Substitutions in a minibinder for a Halobacillus STAS/SEC14 protein

The target was a STAS/SEC14 domain-containing protein from Halobacillus, possibly one domain of a longer chain.

Target sequence: MFTFLSSRDASTIVIDIREKLTGHDARMLDDYIQGYFDDDQNFKVLAFVPELNGSTLEGFWEGTKVNLKRWRQFSKFAVVTERALIELGTQAADYLPGLKAQDYKPNQLEEAWNWLIED

Its site combined a helical face, carrying Leu57, Phe60, Trp61, Thr64, Lys65, Leu68, Trp71 and Arg72, with a loop that included Tyr95, Leu96 and Pro97. The 80-residue binder presented two helices to this surface.

Starting binder: NNEYAGLSPVERVDKFMNKFLFGLWMRFQALHYKVMEKTGSDKEKDKLTDLFIKIWDKIMAVVAKIFKKLYEAAEKIDNN

Here is the predicted structure of the unmutated complex.
């Protein structure tokens, strides 16, 4: 379960993840994207993830389909978390040149925003 | 080493599942991007993306069955 938060930037979706992600959450994200962005518009994501054990298998399964369907639109993905369980920047740079990803600690929130607005 | 310390059997399966799924996601996405780079027309890119989604459904159906069995086994240990 997640909630949408206020964003500093019209092209950045801000998500606060509080519980495990579900298939309903994936549909909710897809509906939000469809409501605010045209099919040819890129957008960025800032996600607050207080705990990385937060995805259900159903949420992962359905969420990946949203990402594959909209592969042109996801341009930057910033994760704010206390745990360094994912090295998104290193792996994304090697595999996904059209998608930039970084993880940040909560005390690095301004760095995350500076990076998100660069392009 | 301490990554699994103090975790119940079910919590260990949770942690393994998240690591496995992230690795699977990264590799599947990387392959999709490589195919998109080699495909010249947007219409063919969309067709191939739909194919990737169908393949993903087949993979995840198998993965879901495996993790269902792992969770059932972990719950049995936890209840003993």
């Amino acid at each position: 379960m997640f909630t949408f938060l206020s964003s500093r930037d019209a092209s950045t979706i801000v998500i606060d993840i509080r519980e495990k992600l579900t298939g309903h959450d994936a549909r909710m994200l897809d509906d939000y994207i469809q409501g605010y962005f045209d099919d040819d518009q890129n957008f960025k994501v800032l996600a607050f993830v207080p705990e990385l054990n937060g995805s259900t298998l159903e949420g992962f399964w359905e969420g990946t389909k949203v990402n594959l369907k909209r592969w042109r639109q996801f341009s930057k993905f910033a994760v704010v978390t206390e745990r360094a369980l994912i090295e998104l920047g290193t792996q994304a740079a090697d595999y996904l040149p059209g998608l930039k990803a970084q993880d940040y600690k909560p005390n690095q929130l301004e760095e995350a925003w500076n990076w998100l607005i660069e392009d | 080493n301490n990554e699994y310390a103090g975790l119940s059997p079910v919590e260990r399966v949770d942690k393994f599942m998240n690591k496995f799924l992230f690795g699977l996601w990264m590799r599947f996405q990387a392959l999709h991007y490589k195919v998109m780079e080699k495909t010249g027309s947007d219409k063919e890119k969309d067709k191939l993306t739909d194919l990737f989604i169908k393949i993903w459904d087949k993979i995840m159906a198998v993965v879901a069955k495996i993790f269902k069995k792992l969770y059932e086994a972990a719950e049995k240990i936890d209840n003993n």

All structures and binding effects were computed, not measured. Each variant was compared with the parent sequence, the best design up to that point.

The first variant, H32F in the binder's first helix, left predicted affinity about the same. Phenylalanine lay against the target's Leu68 and Trp71 just as histidine had, so the more hydrophobic ring found no new partners.

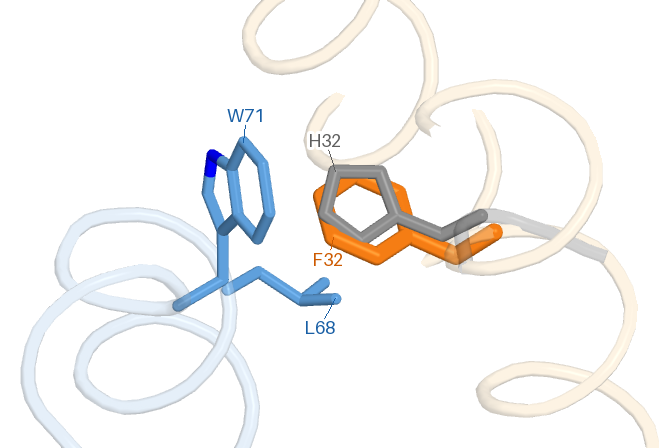
H32F beside target Leu68 and Trp71, with the old side chain gray, the new one orange and target residues blue. Only one of the repeated predictions is pictured each time, with dashes for its possible hydrogen bonds; only those that persist from model to model count as bonds in the text.

W25F, D42L and I53V together made little difference to the modelled interaction. The smaller ring at 25 kept target Thr64 but traded Phe60 for Asn67 and Leu68. On the second helix, Leu42 gave up a salt bridge to target Arg72, while Val53 kept isoleucine's partners. Gains and losses may have cancelled.

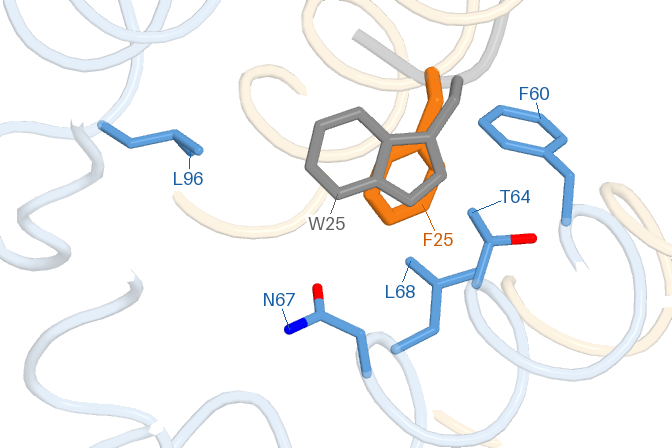
W25F with target Phe60, Thr64, Asn67, Leu68 and Leu96.

With M17E, predicted affinity rose. Both side chains only grazed target Leu57, so local contacts did not explain the gain. Farther along the first helix, binder Trp25, Met26 and Tyr33 picked up the target loop at Leu96, Tyr95 and Pro97 respectively, although Tyr33 left Trp71. Glu17 entered the parent sequence.

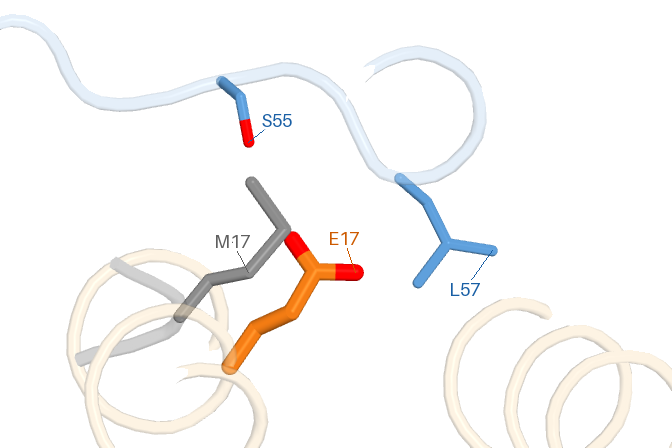
M17E near target Ser55 and Leu57.

A variant carrying A5E, M26I and H32F was about as likely to bind as its parent, by the model. Position 5 lay in a binder loop with no lasting target contact. Ile26 met target Ala92 in place of Gln91 and Tyr95, and Phe32 again kept histidine's neighbours.

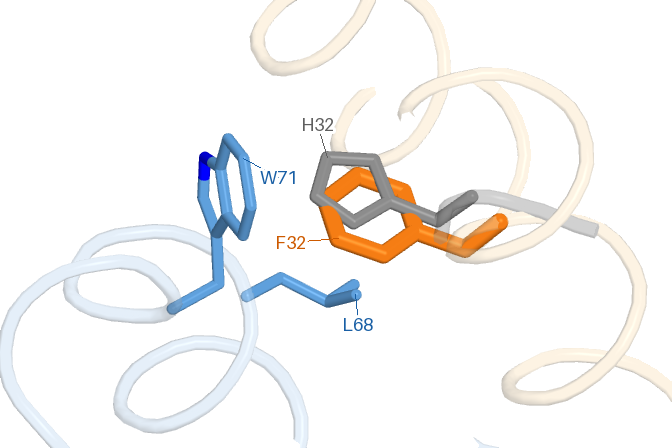
H32F against target Leu68 and Trp71.

R12K left the modelled interaction essentially unchanged. It preserved the positive charge at a first-helix position where neither side chain steadily reached the target.

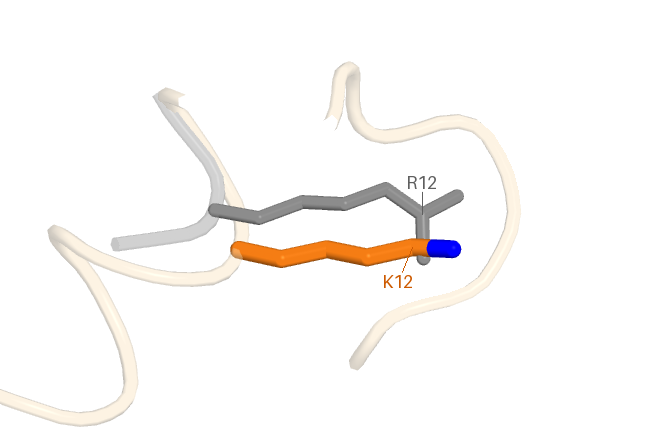
R12K, with no target residue close enough to draw.

Combining M26I, H32F and K76E also held predicted affinity level. This time Ile26 retained target Tyr95 while losing Gln91, and Phe32 stayed beside Leu68 and Trp71. The charge reversal at 76, on the second helix, lay outside the interface.

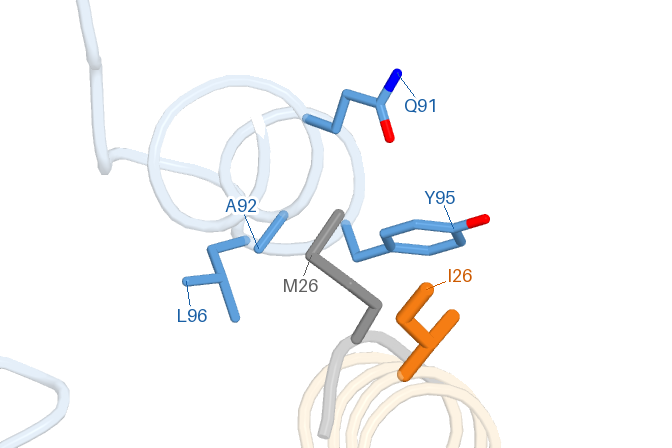
M26I with target Gln91, Ala92, Tyr95 and Leu96.

After K34E, predicted affinity hardly moved. Neither lysine nor glutamate made a stable target contact from this first-helix position, which probably explains why reversing the charge mattered so little.

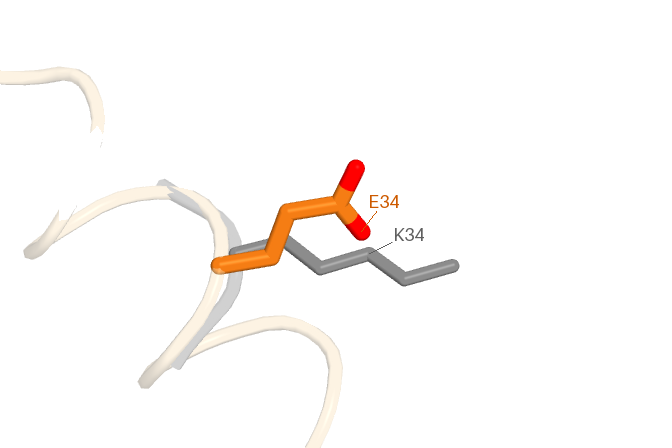
K34E, with no target residue near enough to show.

N18H, D57E and A61G made the modelled interaction much weaker. His18 gained a contact with target Leu52. Binder Glu57 kept aspartate's hydrogen bond to target Trp61 and salt bridge to Lys65, but the longer side chain also approached the like charge of Glu62. Glycine at binder position 61, which only brushed the target, could have destabilised the second helix. Either effect was plausible, but neither was tested alone.

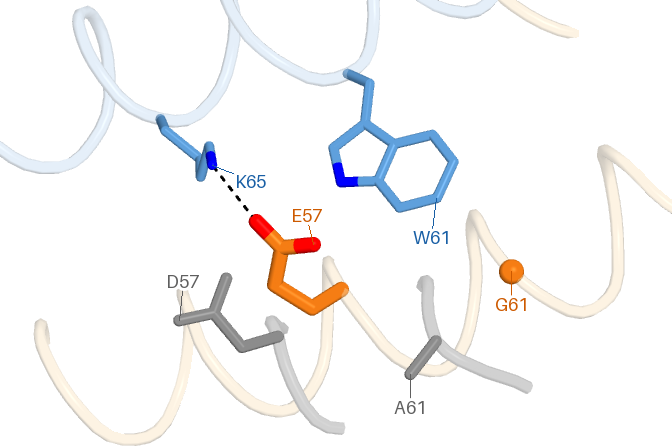
D57E and A61G beside target Trp61 and Lys65.

F22M, Y33R and K34E produced a design more likely to bind, by the model. Met22 touched target Leu88 where phenylalanine had touched Gln91, and Glu34 just skimmed Pro97. Tyr33 had rested against target Pro97 and Gly98, whereas Arg33 lay along Leu96, Pro97 and Leu99 and hydrogen-bonded to the backbone of Trp71 and Pro97. Arginine can suit such a loop, since its hydrocarbon stem covers nonpolar atoms while its tip donates hydrogen bonds to carbonyls. This variant could not apportion the credit, and all three substitutions were carried forward.

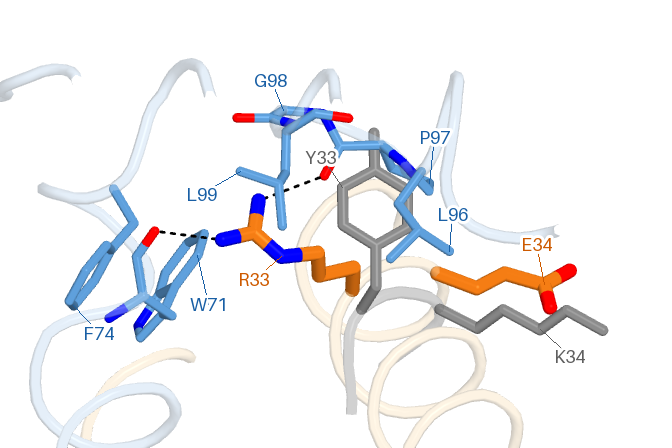
Y33R and K34E with target Trp71, Phe74 and Leu96 through Leu99.

With E17H, L21F and E37L, predicted affinity fell. His17 settled against target Gly54 and Leu57, Phe21 kept leucine's contacts with Leu57 and Phe60, and Leu37 reached Trp71. However, the binder shifted, breaking the salt bridge from its Asp14 to target Lys20 and drawing its Trp25 away from Asn67 and Leu68. The new contacts apparently did not make up for that displacement.

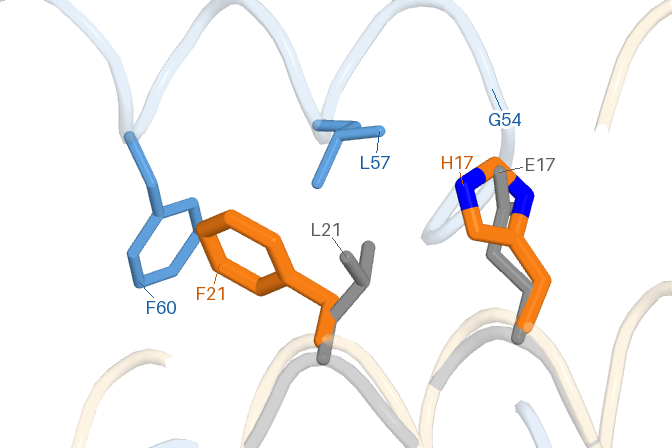
L21F and E17H near target Gly54, Leu57 and Phe60, with the old binder laid onto the new pose.

L21V on its own lowered predicted affinity sharply. Valine still touched target Leu57 and Phe60, but the binder again moved and lost the same Asp14 and Trp25 contacts. Valine is shorter than leucine and less comfortable in a helix, so it may have seated the first helix poorly on this hydrophobic patch.

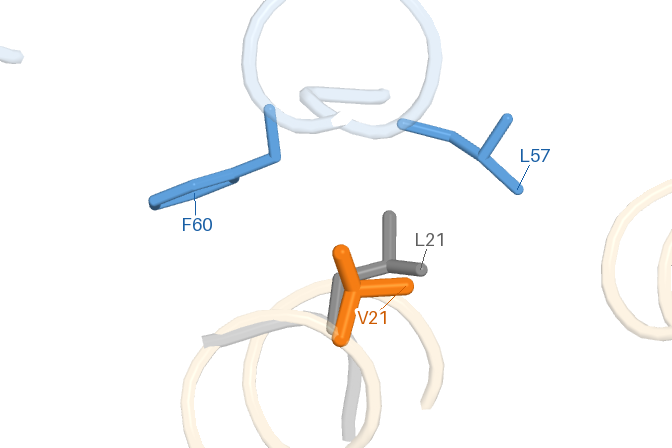
L21V against target Leu57 and Phe60, with the old binder superimposed on the new pose.

M22F, R33Y and D46P left the binder far less likely to bind, by the model. Phe22 kept methionine's contact with target Leu88, but Tyr33 lacked arginine's backbone hydrogen bonds. Salt bridges to target Arg72 disappeared from both binder position 46 and nearby Asp42. Proline also tends to disrupt helices, so there were several possible causes.

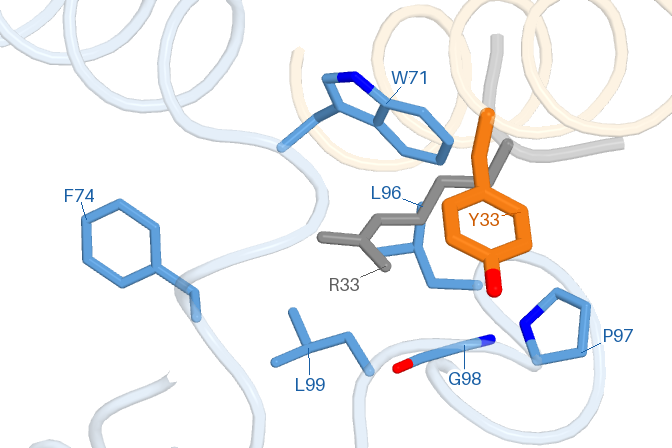
R33Y with target Trp71, Phe74 and Leu96 through Leu99.

H32F, tried in the current parent sequence, strengthened the modelled interaction. The ring kept target Leu68 and Trp71 and now also reached Leu96 and Pro97, linking the target's helix and loop. Every earlier variant with Phe32 had carried Tyr33, so the neighbouring arginine, or a substitution that arrived with it, may have made this fit possible. Phe32 was retained, and binder Arg33 now lay against target Asp94 and Pro97, hydrogen-bonding to the backbone of Tyr95.

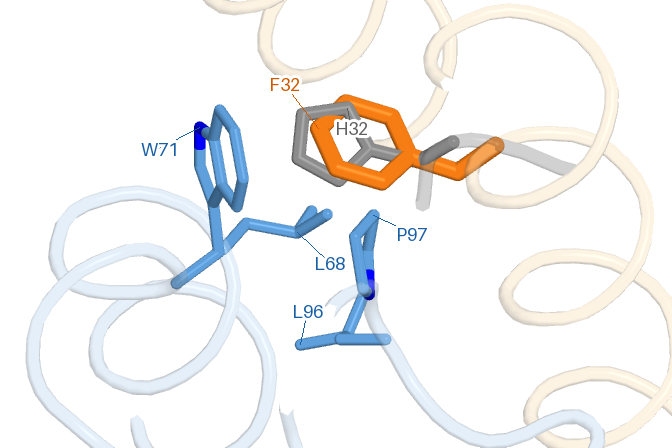
H32F among target Leu68, Trp71, Leu96 and Pro97.

When R33Y was made alone, predicted affinity fell steeply. Tyrosine contacted target Trp71, Leu96 and Gly98 but lost the hydrogen bond to the Tyr95 backbone, and binder Trp25 again parted from Asn67 and Leu68. This isolated the preference for arginine, probably reflecting a flexible donor that could reach the loop's backbone where the rigid ring did not.

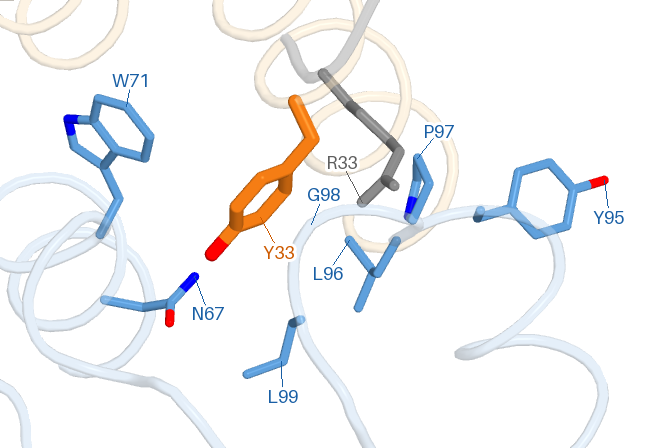
R33Y with target Asn67, Trp71 and Tyr95 through Leu99.

E17L weakened the modelled interaction. Leucine, like glutamate, was only at the fringe of target Leu57, while binder Met60 and Ala64 lost their contacts with that residue. Since glutamate had also beaten methionine, this peripheral position seemed to prefer a charged side chain to a hydrophobic one, although no direct contact showed why.

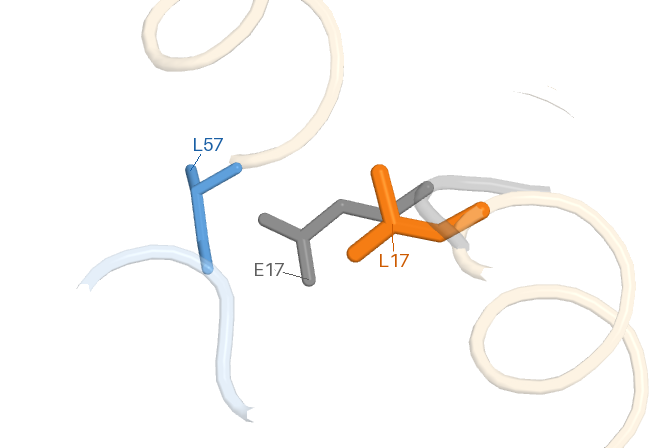
E17L near target Leu57.

W25S caused no appreciable change in predicted affinity. Tryptophan had spanned target Phe60, Thr64, Asn67, Leu68 and Leu96, whereas serine offered just a hydrogen bond to Thr64. Binder Leu21 and Met22 gained contacts with target Leu57 and Phe60 respectively, perhaps compensating for the missing ring. The parent sequence kept Trp25.

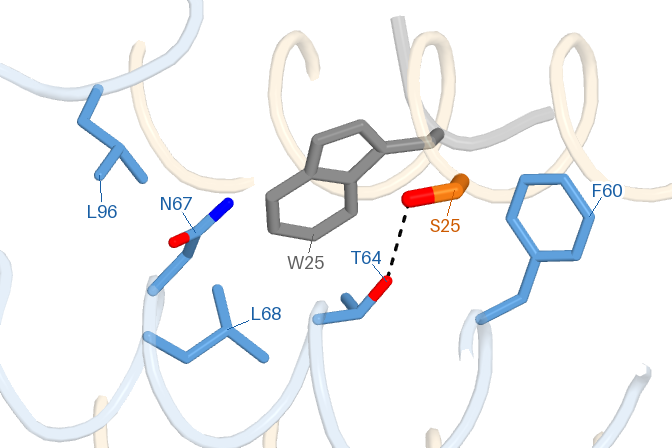
W25S with target Phe60, Thr64, Asn67, Leu68 and Leu96.

The best design overall carried M17E, F22M, H32F, Y33R and K34E. By the model, it was far more likely to bind than the starting design, and its interface was predicted with confidence.

Final binder: NNEYAGLSPVERVDKFENKFLMGLWMRFQALFREVMEKTGSDKEKDKLTDLFIKIWDKIMAVVAKIFKKLYEAAEKIDNN

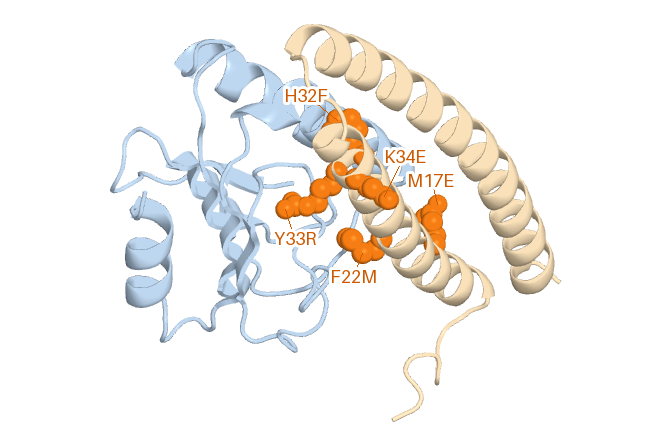
The final complex, with the target pale blue, the binder pale orange and side chains that differ from the start as orange spheres.

For this target, the predictions favored a first helix with leucine at 21 against target Phe60, a hydrophobic ring at 32 between target Leu68, Trp71 and the loop, and arginine at 33 to reach the loop's backbone. Phe32 helped only once Met22, Arg33 and Glu34 were present. Glutamate was preferred at binder position 17, while Trp25 proved replaceable despite its broad contact surface.

On the second helix, the favored design kept Ile53, Trp56 and Met60 against the target's helical face, with binder Asp46 and Asp57 pairing with target Arg72 and Lys65. These roles rested mainly on modelled contacts, since none was substituted alone. The predictions argued most clearly against valine at 21 and tyrosine at 33, and also against leucine at 17. Evidence against proline at 46, glutamate at 57 or glycine at 61 was less certain, because each appeared only alongside other substitutions.